The target was a restriction endonuclease domain-containing protein from Penicillium. Its binding site centred on an exposed β-strand, flanked by a helix and loops and rich in arginine. A 63-residue minibinder paired its own second strand with that edge through backbone hydrogen bonds.

Target sequence: MPLSTIHEAAKGAFGALFERWAGDDLNHPLVGTGAANFRGSSNRNKHPDSGWRPGYSAGGRATDWPTIAVEVVWSERRVQVEEDVKFWLTESNDQVNVAVTVTVHRRGRISVEKWRSRGPNRAPVPRQRIEIVRHPAPKCPRVSGSFRVPYEKIHTRKKPKNGSDFVLGPQEMEYIAYRVWDTQFKGRP

Starting binder: MTLSELIKKAAEAFKKKYPDGEFNAFEIKGLIVINAIFPENSSEKDFEFALSILDKVIKEVEK

In silico complex, binder last:
Amino acid sequence: MPLSTIHEAAKGAFGALFERWAGDDLNHPLVGTGAANFRGSSNRNKHPDSGWRPGYSAGGRATDWPTIAVEVVWSERRVQVEEDVKFWLTESNDQVNVAVTVTVHRRGRISVEKWRSRGPNRAPVPRQRIEIVRHPAPKCPRVSGSFRVPYEKIHTRKKPKNGSDFVLGPQEMEYIAYRVWDTQFKGRP
Amino acid sequence: MTLSELIKKAAEAFKKKYPDGEFNAFEIKGLIVINAIFPENSSEKDFEFALSILDKVIKEVEK
């Protein structure tokens, strides 16, 4: 089935922010997995919407599996999303450390979720959920909360003194919303 | 009850039930961001309760 422009907008927005962060250290590059398929322990194949891995020998890691897998959700049912996340977290022989979903809802809500496994026989659950909601309220300059993925989960090595975690703060969330909603509501109020 | 009061009550209920979790929200230029961090040692019932709190807030924000 063809991918929607909304799906691609969300994928592009998250990817742009991730790649900006990933490009900070050229001696420890992260490599996108592209359209690669991965064969899980159950012999099923999947490719993520996006994924990244160390492009160097990070703590002796010698696998092409991503350390972070991202699924962008536009029209899939929650059960299907949970099964996709379960694949990444339970069928990768622990090579995928983080599964992220970016869900675009029909009325403009955007959910960014970081998932944790409850094993191969139970549905995974969110560890963190961010809900970005359109709301015509007065400005309120409060800054709290951020979506954070530890450097070590992505790079599989200790964070250097000058290193940083991958963080989506208020500006990054606004950017994601802008790119998604520009496409989703083009020509509409 | 204002949306601010609802969010405060939701955060208090969340924190009372899940001292190791987080629930907060903030506004940015025409949007509201709601952040929920779920504790690792939650039972299924506790997790479902946490989701119900989040869902109530989202429903009111989208109203």

All structures and outcomes here came from computational prediction, and none was checked by experiment. Each mutant was made from, and compared with, the current lead, meaning the best design up to that point. Residues numbered above 100 belong to the target, and the others to the binder.

## Asn35 to Phe

Asn35, on the pairing strand, hydrogen-bonded to the target's Gln128 and rested against Ile130. Phenylalanine here was predicted to be severely damaging, and the mutant could not be placed reliably on the target. The ring removed a hydrogen-bonding group and was probably too bulky for the space.

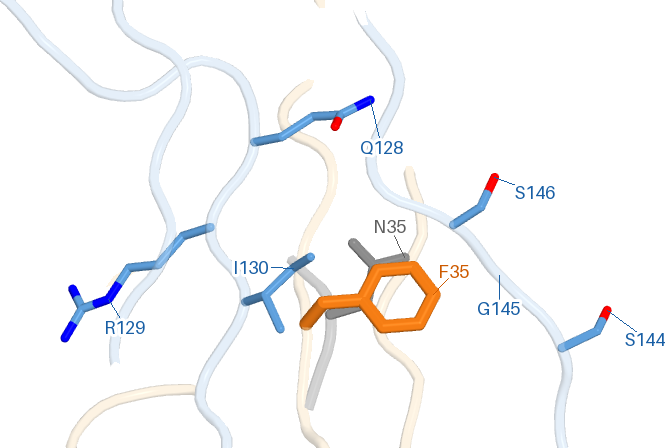
Asn35 to Phe, with the old side chain gray, the new one orange, and target residues including Gln128 and Ile130 blue. Only one of the repeated predictions is pictured each time, with dashes for its possible hydrogen bonds; some don't hold up in repeat predictions, and the text doesn't count them.

## Ser42 to Val

Ser42, in a binder loop, only grazed Arg116. With valine, predicted affinity rose, and this mutant became the current lead. Val42 made no lasting target contact, so the contacts left the gain unexplained.

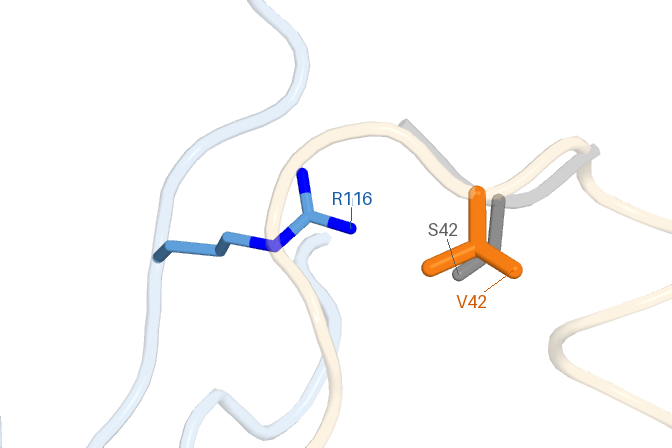
Ser42 to Val, beside target Arg116.

## Leu31 to Met

Leu31, on the pairing strand, lay against Ile132 and Trp181. Methionine improved the modelled interface and was kept. It retained both partners and also reached Glu174 and Ala177 on the target helix, suggesting that a longer, flexible chain fitted this largely nonpolar patch better.

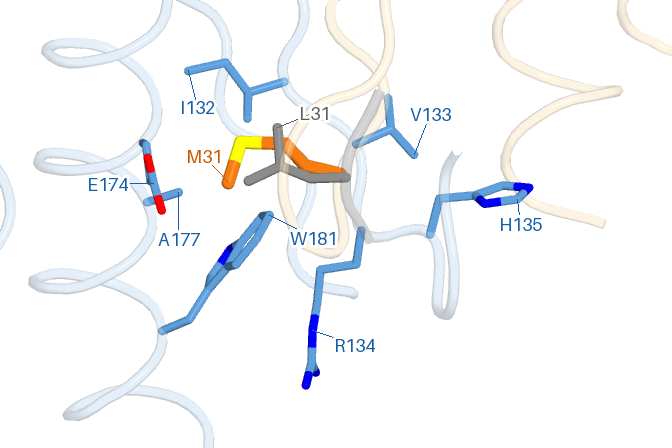
Leu31 to Met, among target Ile132, Glu174, Ala177 and Trp181.

## Phe47 to Ile

Phe47, on the binder's second helix, covered Val125 and Pro126. Isoleucine was predicted to be tolerated, but brought no gain and was not adopted. It touched only Val125, while contacts appearing elsewhere, including a salt bridge from Asp55 to Arg129, may have compensated.

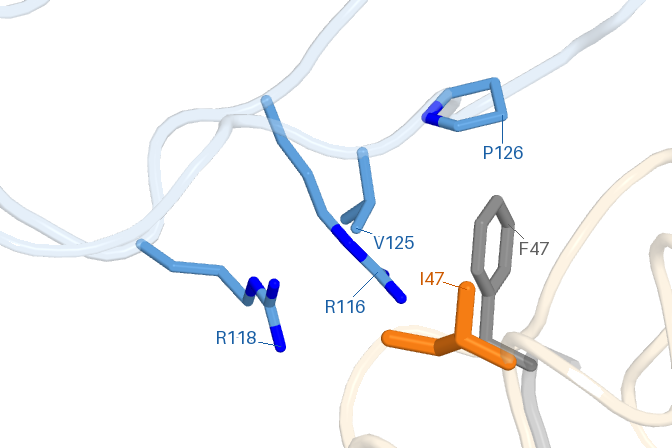
Phe47 to Ile, near target Val125 and Pro126.

## Leu3 to Ala and Ala36 to Lys

Leu3, on the first helix, brushed His135, while Ala36 paired its backbone with that of Arg129. Predicted affinity fell sharply when both were changed, and no reliable binding arrangement emerged. A long, positive lysine may have disrupted strand pairing near the arginine, although neither change was tested alone.

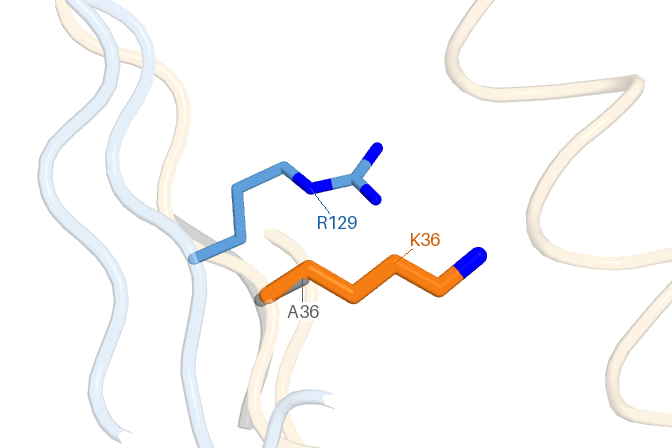
Ala36 to Lys, beside target Arg129.

## Glu62 to Gln

Glu62, near the end of the second helix, formed a salt bridge with Arg109. Glutamine left predicted affinity about level, and the current lead stood. The amide residue hydrogen-bonded to Arg109 and Arg107 and touched Val133, plausibly offsetting the lost charge pairing.

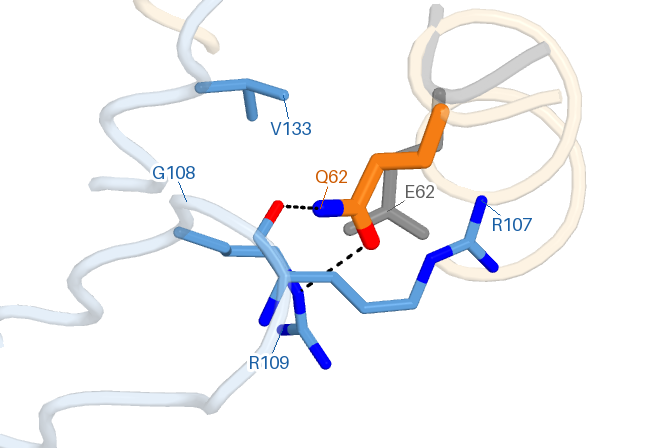
Glu62 to Gln, with target Arg107, Arg109 and Val133.

## Glu27 to Tyr and Val61 to Ala

Glu27, on the first strand, touched Pro138 and Lys139 and hydrogen-bonded to the latter's backbone; Val61, on the second helix, met Val133. Together the changes were predicted to be advantageous, and both were carried forward.

Tyr27 lay against Pro138, and Ala61 still reached Val133. Leu3 gained contact with His135 and Ile32 with Val133, while Lys29 lost its salt bridge to Glu174. Aromatic rings often sit well on proline, but the benefit could not be assigned to either change.

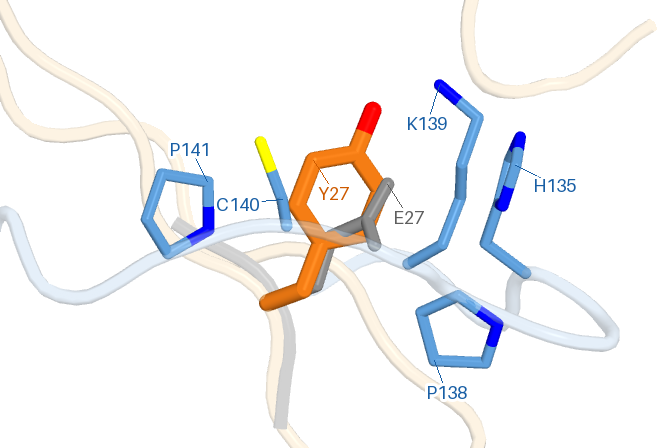
Glu27 to Tyr, by target Pro138, Lys139 and Cys140.

## Ile34 to Leu

Ile34, midway along the pairing strand, bonded backbone to backbone with Glu131. The modelled interface deteriorated with leucine. The pairing survived and Leu34 added side-chain contact with Glu131, but neighbouring Val33 lost Met173. Isoleucine branches at its β-carbon, which favors strand geometry and may have held this segment in better shape.

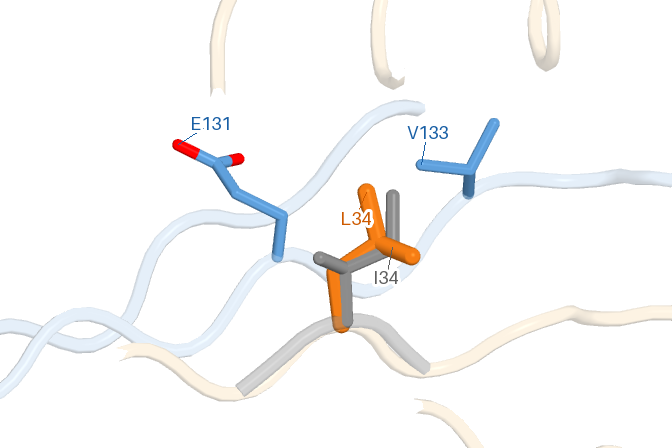
Ile34 to Leu, near target Glu131 and Val133.

## Tyr27 to Leu

Tyr27 rested on Pro138 in a target loop. Replacing it with leucine was expected to reduce affinity, so tyrosine stayed. Leu27 touched the same proline, and the contacts alone gave no explanation; a flat ring perhaps covered it better than a branched chain.

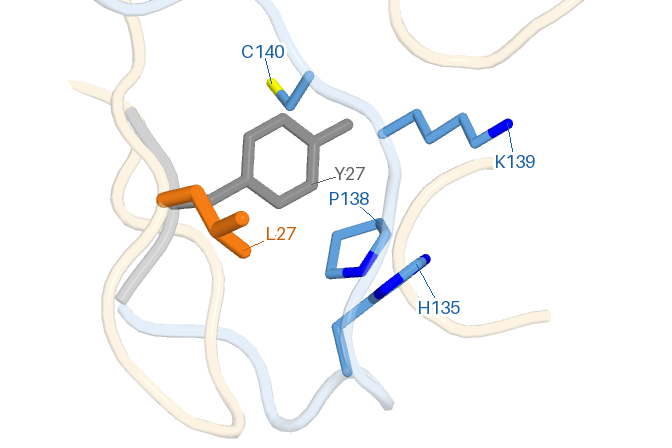
Tyr27 to Leu, by target Pro138 and Cys140.

## Phe38 to Glu

Phe38, just past the pairing strand, leaned on Pro126 and made backbone hydrogen bonds with Arg127. Glutamate caused a large fall in predicted affinity. It kept the backbone pairing and formed a salt bridge with Arg116, but gave up Pro126, and Phe26 lost Ser144. An exposed charge pair apparently could not replace the ring's packing.

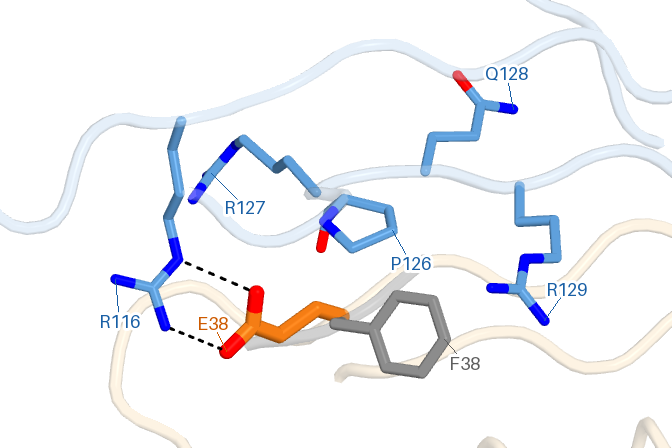
Phe38 to Glu, among target Arg116, Pro126 and Arg127.

## Met31 to Asn

Met31 spanned Ile132, Glu174, Ala177 and Trp181. Asparagine was predicted to be damaging. Of those partners it kept only Trp181, and although it bonded to the His135 backbone, Gly30 lost its own bond there. A short polar group probably left bare the surface that leucine and, more fully, methionine had covered.

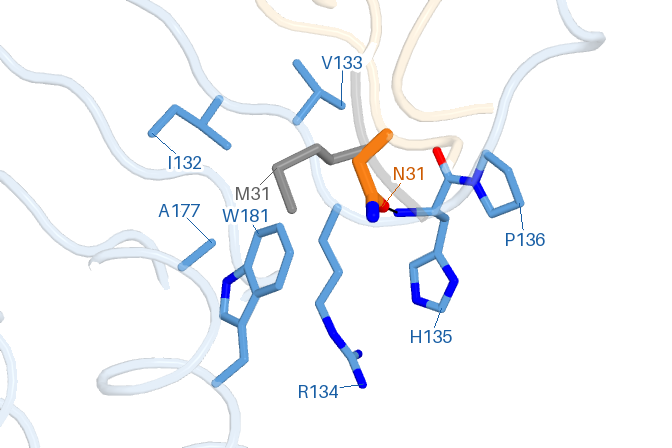
Met31 to Asn, with target Ile132, His135, Ala177 and Trp181.

## Ile37 to Thr

Ile37, at the end of the pairing strand, pressed against Gln128. Predicted affinity fell with threonine, which only skimmed Arg127 and Gln128. Because both residues are β-branched, lost nonpolar bulk was a likelier cause than altered strand preference.

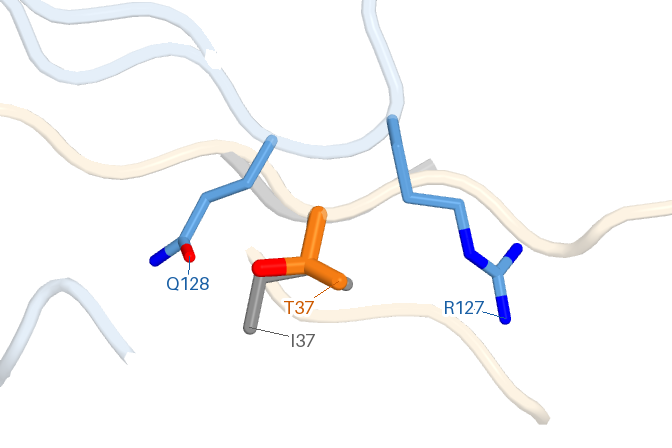
Ile37 to Thr, beside target Arg127 and Gln128.

## Glu44 to Met

Glu44, on the second helix, formed salt bridges with Arg118 and Arg122. Methionine was expected to leave affinity much the same and was not retained. It exchanged those bridges for packing against Val125, suggesting that the two kinds of contact were worth about as much here.

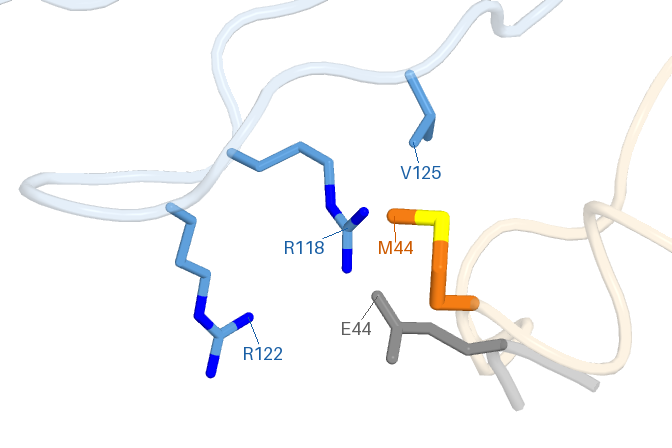
Glu44 to Met, with target Arg118, Arg122 and Val125.

## Ile34 to Asp

Ile34 held Glu131 through its backbone alone. Aspartate was expected to reduce affinity greatly, and no dependable complex was obtained. A poor strand former, it also brought negative charge near Glu131. As with leucine, the side chain seemed to matter for supporting the paired backbone.

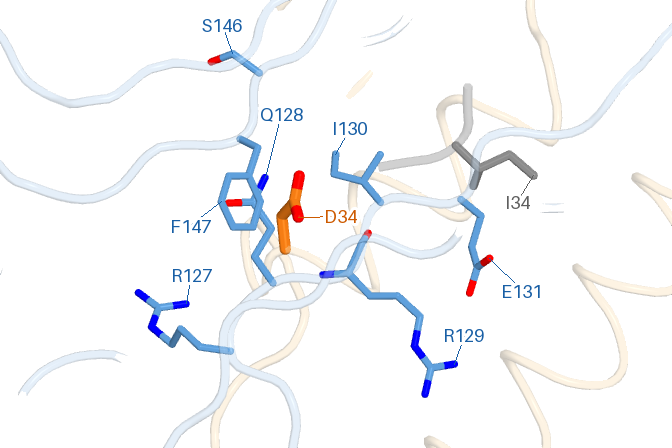
Ile34 to Asp, laid onto the earlier design's pose, with target Arg129, Ile130 and Glu131.

## Ile58 to Val

Ile58, on the second helix, contacted Arg109 and Glu131. Valine was expected to enhance affinity, and this mutant became the current lead. Both contacts persisted, Leu54 reached Glu131, and the Glu62 backbone bonded to Arg107, though Glu40 lost a hydrogen bond to Arg116. The smaller side chain may have let the helix settle closer.

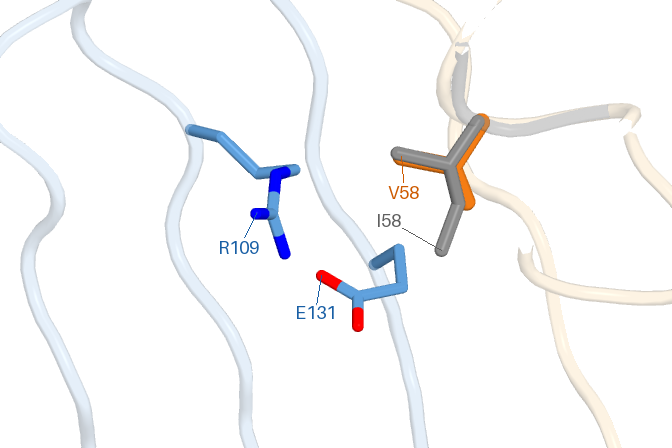
Ile58 to Val, beside target Arg109 and Glu131.

## Lys29 to Glu

Lys29, in the turn between the binder's strands, had no persistent target partner by this stage. Reversing its charge was predicted to be tolerated, without a gain that would displace lysine. Glu29 found no partner either, which probably explained the indifference.

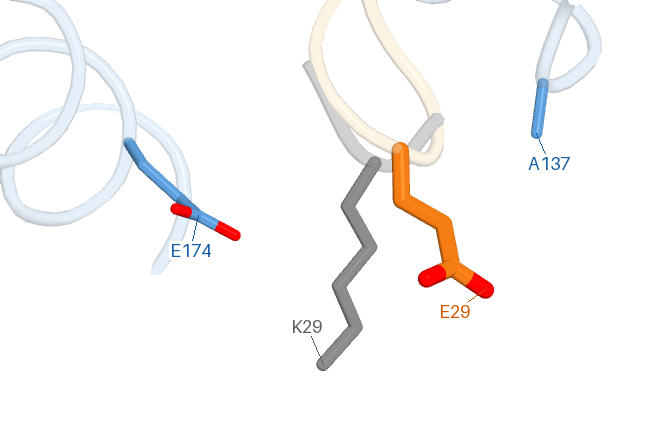
Lys29 to Glu, near target Ala137 and Glu174.

## Phe38 to Trp

Phe38 now lay across Pro126, Gln128 and Arg129, with its backbone bonded to Arg127. With tryptophan, the modelled interface deteriorated. The larger ring kept those contacts and added packing on Arg127, but the salt bridge from Asp55 to Arg129 disappeared. Taken with the glutamate mutant, this suggested a space suited to a nonpolar ring of phenylalanine's size.

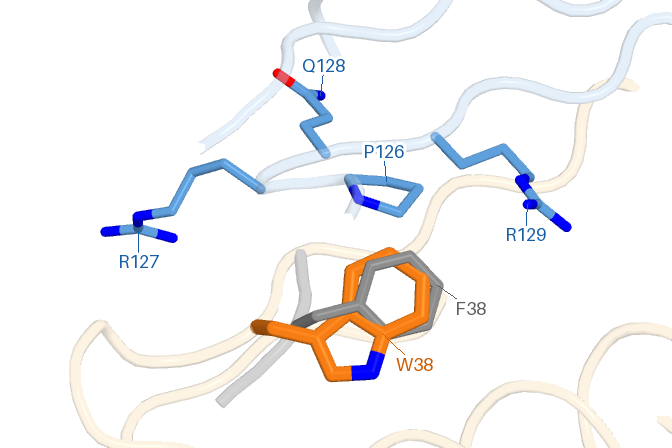
Phe38 to Trp, along target Pro126, Arg127, Gln128 and Arg129.

## Glu22 to Arg

Glu22, on the first strand, made no sustained contact with the target. Predicted affinity hardly moved with arginine, and the current lead was unchanged. Arg22 also stayed unengaged, so charge here appeared to matter little.

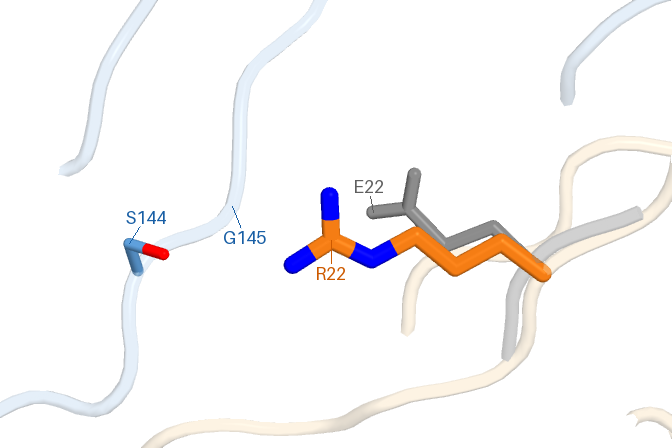
Glu22 to Arg, near target Ser144 and Gly145.

## The resulting design

The best design combined Glu27 to Tyr, Leu31 to Met, Ser42 to Val, Ile58 to Val and Val61 to Ala. Its interface was modelled with confidence and was predicted to be far better than the starting one.

Final binder: MTLSELIKKAAEAFKKKYPDGEFNAFYIKGMIVINAIFPENVSEKDFEFALSILDKVVKEAEK

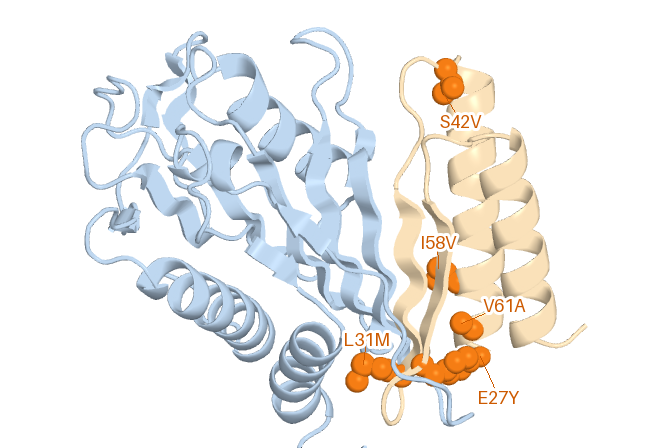
The whole final complex, with the target pale blue, the binder pale orange, and side chains that differ from the start as orange spheres.

## What this target wanted

The predictions favored an intact pairing strand, with the backbones of binder residues 30, 32, 34, 36 and 38 bonded along the target from His135 to Arg127. The preferred side chains were flexible, nonpolar methionine at 31, β-branched isoleucine at 34 and 37, compact, hydrogen-bonding asparagine at 35, and phenylalanine at 38. Around this core, they favored tyrosine over leucine at 27, the smaller valine at 58 and, for unclear reasons, valine at 42.

The changes to avoid, by these predictions, were added charge at 34 or 38 and possibly 36, oversized rings at 35 or 38, and short polar residues at 31 or 37. Charge could vary at the peripheral positions 22, 29, 44 and 62 with little effect. Despite the site's many arginines, modelled affinity appeared to depend more on strand pairing and well-sized side chains than on salt bridges.